# Mutating a minibinder against a stress responsive A/B barrel domain protein

The starting design is a helical minibinder of 91 residues that rests three helices and its C-terminal tail against a bacterial stress responsive A/B barrel domain protein.

Target sequence: MVNHIVLLKVRANVRPEVVEGLFGELEALRDKIPGITSFTGGPYSGPEGINKGFTHGFIMRFSDAGARDVYMDHPEHEVVKVRLREVLEAGPESLVAFDFEG

Starting design: SELDKLKYLIEEGKLDEAAEVFLNLKKYFQPKLSLIKAAAENGGRIEEGKKLYEEYKQLKKLARELYRKMRKSGKYDKEILDIIEEFYQDV

Binder helix 2 lies on target P75, E76, V79 and V82, while helix 3 meets the target between D73 and E78. Helix 4 reaches target K81, R85, G91 and P92, and the tail ends in backbone hydrogen bonds to target H4, Y71 and H77. All structures and effects on binding are computed with a model, not measured.

Each variant is made from the incumbent, the best design so far. Mutations always refer to the binder.

## L33F and K37E

Changing L to F at position 33 and K to E at position 37 is expected to enhance affinity, and this variant becomes the incumbent. On helix 2, the leucine touches only target V82, whereas the phenylalanine also covers target E78 and V79. The lysine lies near the like charge of target K32; the glutamate instead forms a salt bridge with target R83. Broader packing and better charge pairing may both contribute.

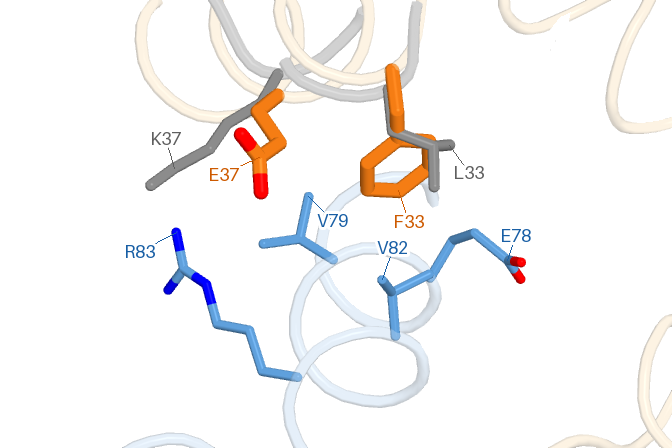
L33F and K37E near target E78, V79, V82 and R83, with the old binder laid onto the new pose, old side chains gray, new ones orange and target residues blue. Only one of the repeated predictions is pictured each time, with dashes for its possible hydrogen bonds; some don't hold up in repeat predictions, and the text doesn't count them.

## K60R, E85Q, F87G and Y88W

This variant combines K to R at position 60, E to Q at 85, F to G at 87 and Y to W at 88. It is expected to reduce affinity sharply. In the incumbent, binder K60 pairs with target E78, and the backbone of binder F87 bonds to target K81. The variant cannot be placed reliably. Glycine may loosen helix 4, but no single cause can be identified.

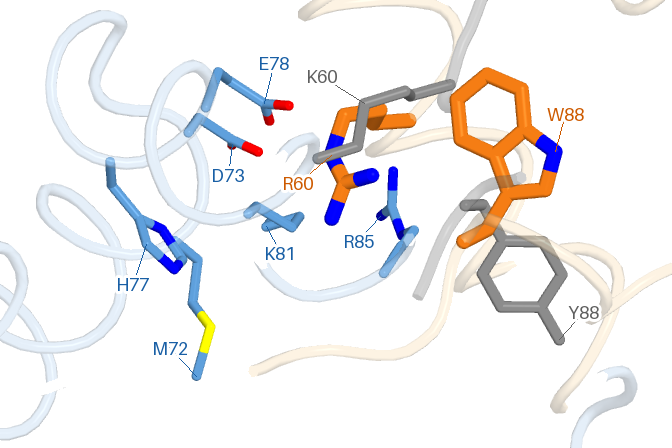
K60R and Y88W with target D73, E78, K81 and R85.

## Y53E and E85M

Reduced affinity is expected from Y to E at position 53 with E to M at position 85. The tyrosine on helix 3 lies across target D73, H74, P75 and E78 and hydrogen bonds to the backbone of that aspartate. Glutamate retains only the proline contact. Since binder position 85 touches target P92 with either side chain, the lost ring is the likelier cause.

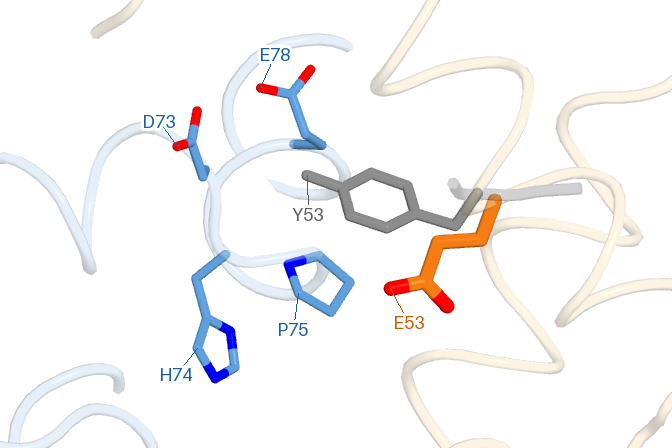
Y53E beside target D73, H74, P75 and E78.

## E41Y, K60L, D82S and E86I

Together, E to Y at position 41, K to L at 60, D to S at 82 and E to I at 86 are expected to reduce affinity greatly. The incumbent's E41, K60 and E86 form salt bridges with target R83, E78 and R85, respectively. Uncharged replacements cannot make these pairs, which may be why no dependable binding arrangement emerges.

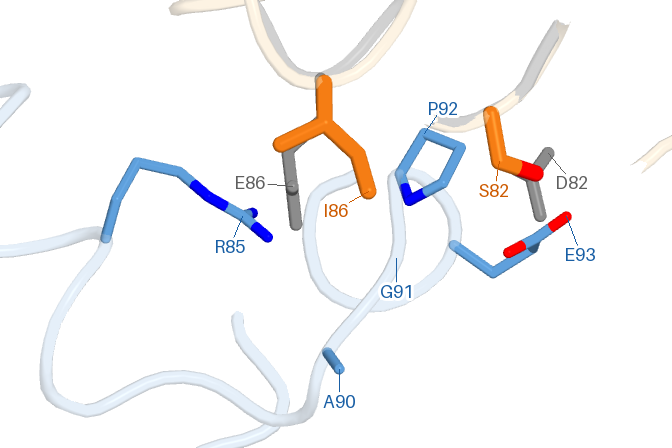
E86I and D82S near target R85, G91, P92 and E93, with the variant laid onto the earlier design's pose.

## E37W, K60Y, D90I and V91D

The mutations E to W at position 37, K to Y at 60, D to I at 90 and V to D at 91 bring a large expected reduction in affinity. The variant's placement is uncertain, so only the old contacts offer clues. The binder gives up charges that pair with target R83 and E78. It also puts an aspartate where valine meets target L84 and L95, probably a poor setting for a charged side chain.

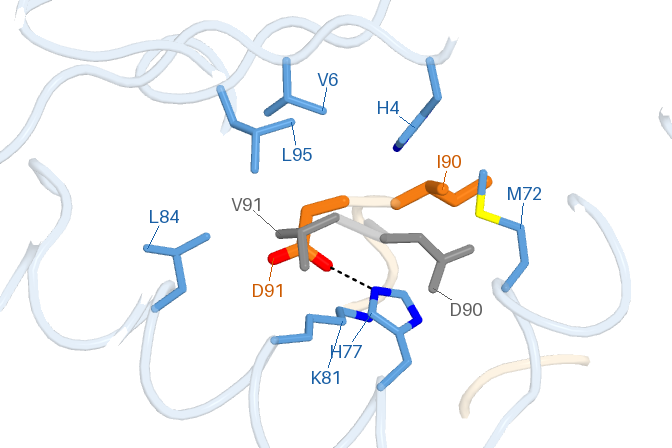
V91D and D90I with target H4, M72, H77, K81, L84 and L95.

## Y53R and Y88Q

With Y to R at position 53 and Y to Q at position 88, affinity is expected to fall steeply. Arginine, like glutamate before it, keeps only target P75 from the patch that tyrosine covers, and binder F33 loses target E78 and V79. Binder position 88 has no consistent target contact before or after, although it might influence the fold. Losses with either charge at position 53 suggest that the aromatic face matters.

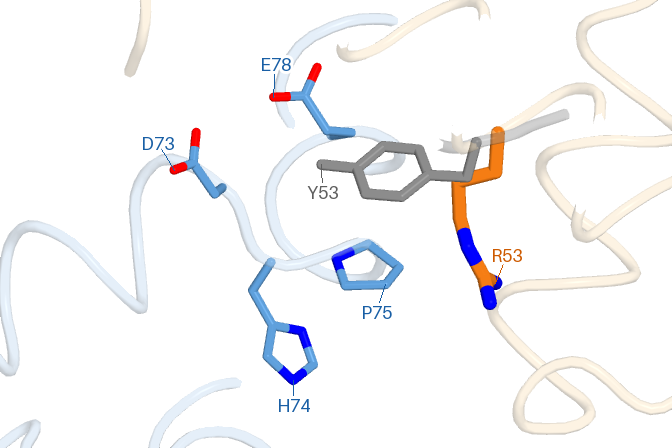
Y53R beside target D73, H74, P75 and E78.

## Y56K and F87M

Pairing Y to K at position 56 with F to M at position 87 is expected to reduce affinity severely. Binder Y56, on helix 3, both rests against target E78 and hydrogen bonds to it, while binder F87 engages target K81 through its backbone. Lysine might seem a natural partner for glutamate, yet the variant has no convincing docked position. Either ring may help hold the interface in shape.

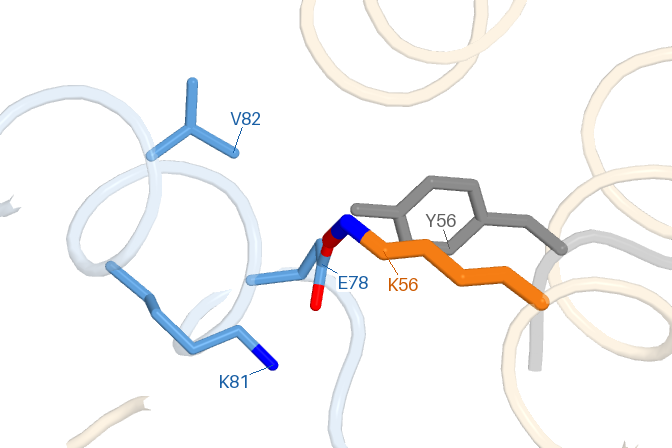
Y56K with target E78, K81 and V82.

## K61L and F87Y

Mutating K to L at position 61 and F to Y at position 87 is expected to reduce affinity. Neither residue at binder position 61 contacts the target consistently here. On helix 4, the new tyrosine only grazes target K81, and the backbone hydrogen bond is lost. Its added hydroxyl may shift the helix, which would let a side chain disturb a bond it does not itself make.

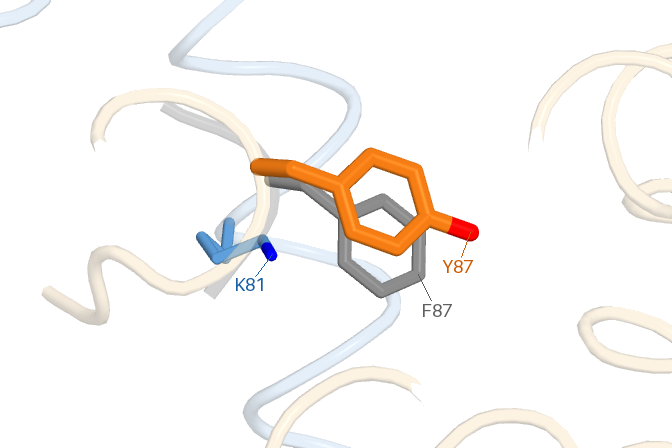
F87Y next to target K81.

## F33I, K60I, K61Y and E86M

Lower affinity is expected for F to I at position 33, K to I at 60, K to Y at 61 and E to M at 86. Binder I33 merely brushes target V79, in place of the ring's broad contact, and binder I60 loses the salt bridge to target E78. The tyrosine finds no lasting partner. Methionine still lies against target R85 and G91 but forms neither the salt bridge nor the hydrogen bond, so its packing may be a poor substitute for polar pairing.

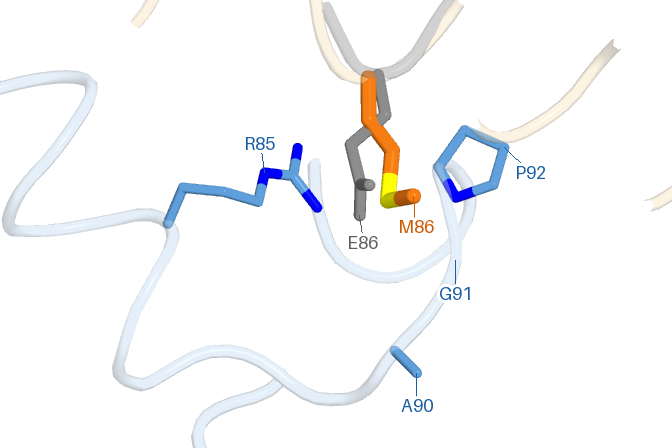
E86M beside target R85, A90, G91 and P92.

## E37A and Y88Q

A variant with E to A at position 37 and Y to Q at position 88 is expected to have reduced affinity. Alanine removes the salt bridge to target R83, and nearby binder F33 slips off target E78 and V79. The glutamine hardly reaches target K81. The missing bridge is a plausible cause, but the same glutamine appears in an earlier losing variant and may share responsibility.

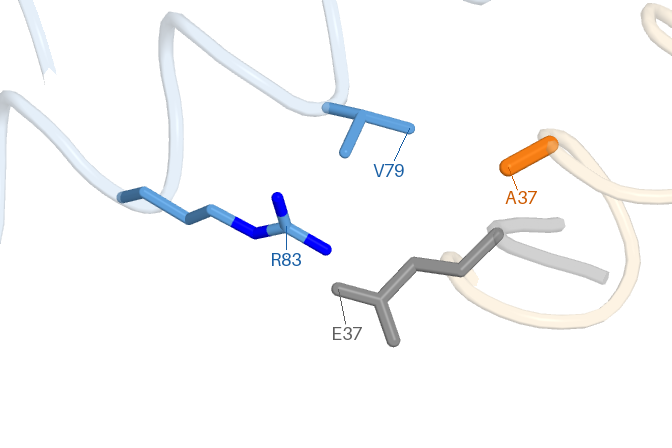
E37A near target V79 and R83.

## E37R and A40P

Introducing E to R at position 37 and A to P at position 40 is expected to reduce affinity. Arginine gains a salt bridge with target E76 but places a positive charge beside target R83, the glutamate's former partner. Proline loses alanine's contact with target P75 and, lacking a backbone amide hydrogen, may distort helix 2.

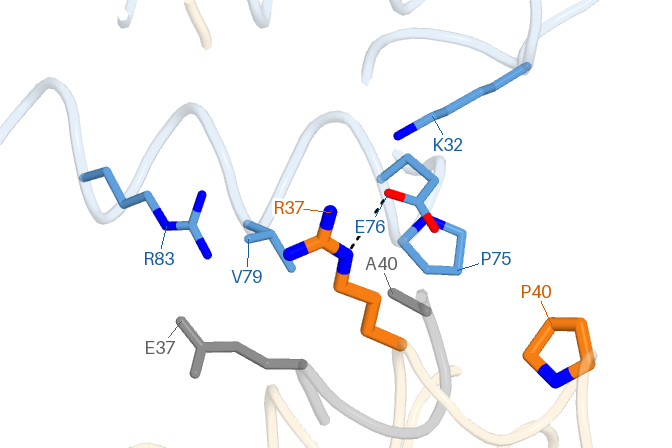
E37R and A40P with target K32, P75, E76, V79 and R83.

## A40R, Y53K, Q89S and D90K

Here A to R at position 40, Y to K at 53, Q to S at 89 and D to K at 90 are expected to reduce affinity drastically. The modelled complex is too uncertain to supply new contacts. The variant removes the ring at position 53 and shortens binder Q89, which in the incumbent lies on target P92 and L95. It also adds positive charges at sites facing target P75 and H77, so several regions may suffer at once.

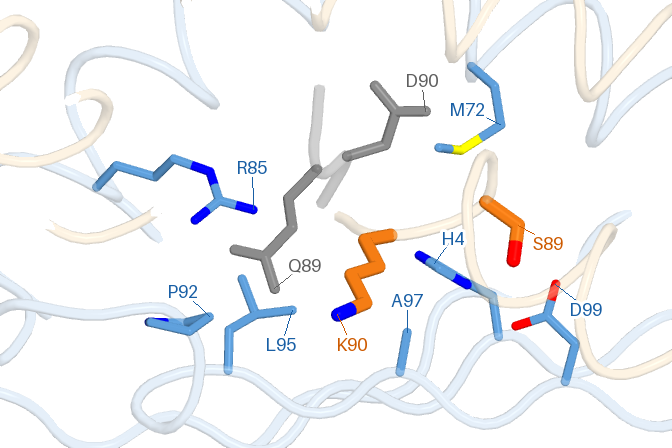
D90K and Q89S with target H4, M72, R85, P92 and L95.

## Y53W and D90N

The combination of Y to W at position 53 and D to N at position 90 is expected to enhance affinity. Both mutations join F33 and E37 in the new incumbent. Tryptophan covers target D73, H74, P75 and E78 without tyrosine's hydrogen bond, suggesting that the ring matters more than the hydroxyl. In the tail, asparagine keeps aspartate's contacts with target M72 and H77 while removing a negative charge near target E78. Either mutation could account for the gain.

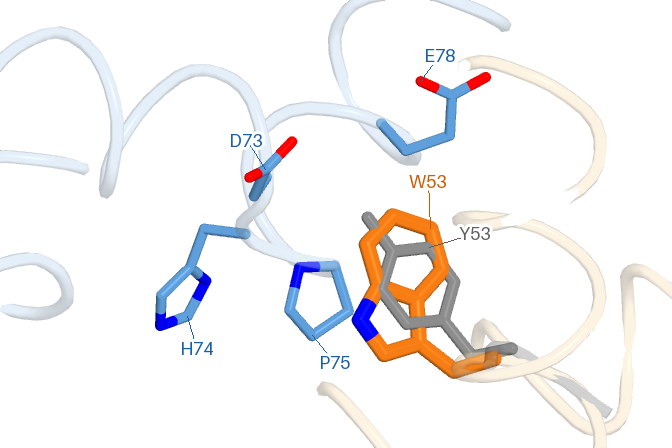
Y53W beside target D73, H74, P75 and E78.

## N24R and E41K

Expected affinity is essentially unchanged by N to R at position 24 and E to K at position 41, so the incumbent stays. Both sites are on helix 2, where position 24 has no regular contact with the target. Lysine at 41 turns a salt bridge with target R83 into a meeting of like charges. The contacts do not explain why this is tolerated.

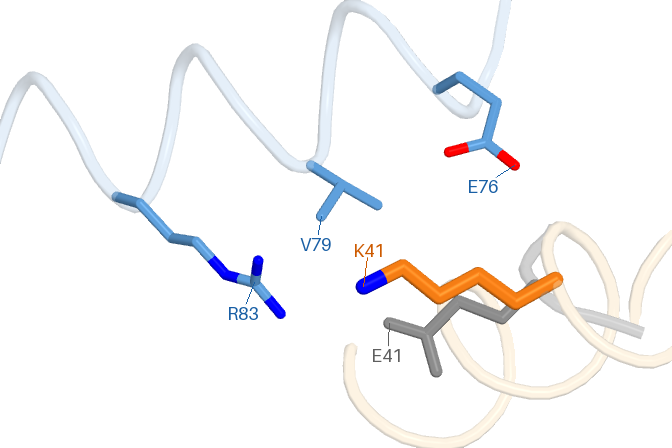
E41K near target E76, V79 and R83.

## E85M and V91R

Changing E to M at position 85 and V to R at position 91 is expected to reduce affinity greatly. In the incumbent, the glutamate touches target P92 and the terminal valine sits among target K81, L84 and L95. The variant has no well-defined placement. Methionine preserves the proline contact in an earlier variant, so suspicion falls mainly on the long, charged arginine, which may keep the terminus from its hydrogen bonding partners.

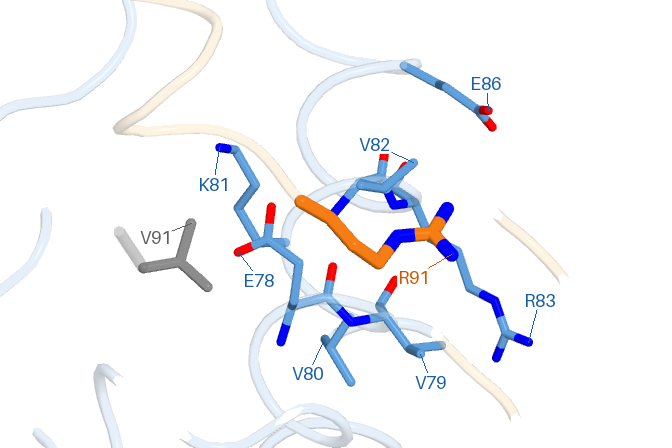
V91R with target E78, K81, V82 and R83, the variant laid onto the earlier design's pose.

## F29L, P31S, A40V and V91A

Together, F to L at position 29, P to S at 31, A to V at 40 and V to A at 91 are expected to enhance affinity, and all are kept. Binder positions 29 and 31 have no persistent target contacts, though replacing proline may steady helix 2. Valine at 40 touches target P75 and E76, as alanine does. The smaller terminal residue gives up target L84 and L95 but retains its backbone hydrogen bonds, while binder Q89 gains one to the backbone of target L95. The tail may settle more comfortably, although the mutations' effects cannot be separated.

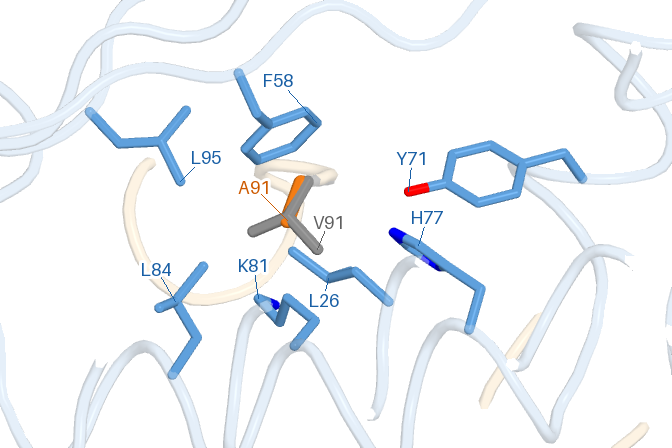
V91A among target Y71, H77, K81, L84 and L95.

## The resulting design and what the target wants

The best design overall carries L29, S31, F33, E37, V40, W53, N90 and A91, which together are expected to enhance affinity greatly over the start.

Final sequence: SELDKLKYLIEEGKLDEAAEVFLNLKKYLQSKFSLIEAAVENGGRIEEGKKLWEEYKQLKKLARELYRKMRKSGKYDKEILDIIEEFYQNA

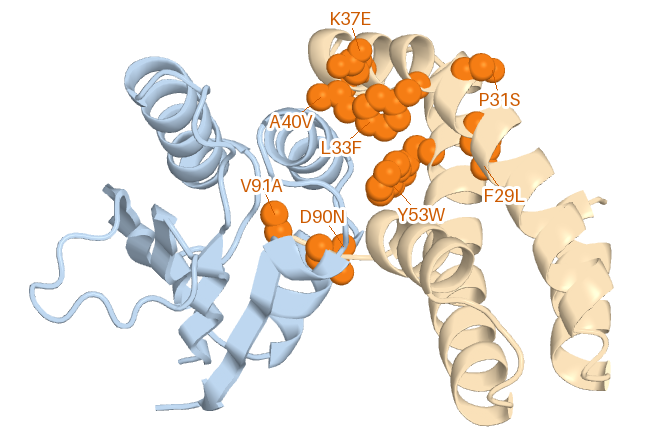
The final complex, with the target pale blue, the binder pale orange and side chains that differ from the start as orange spheres.

Because every variant changes several residues, individual preferences remain inferences. The predictions favor aromatic binder side chains against the target's helical surface: F33 over target V79 and V82, W53 across target D73 to P75, and Y56 beside target E78. Around these, they favor complementary charges, with binder E37, K60 and E86 facing target R83, E78 and R85, respectively. The charge at binder position 41 appears less important.

Toward the binder's C terminus, the predictions favor retaining F87 and Q89, a neutral amide at 90, and a small nonpolar residue at 91 whose backbone can reach target H4, Y71 and H77. They disfavor charged side chains at binder positions 53 and 91, replacement of the lysine at 60, and proline or glycine introduced into the contacting helices.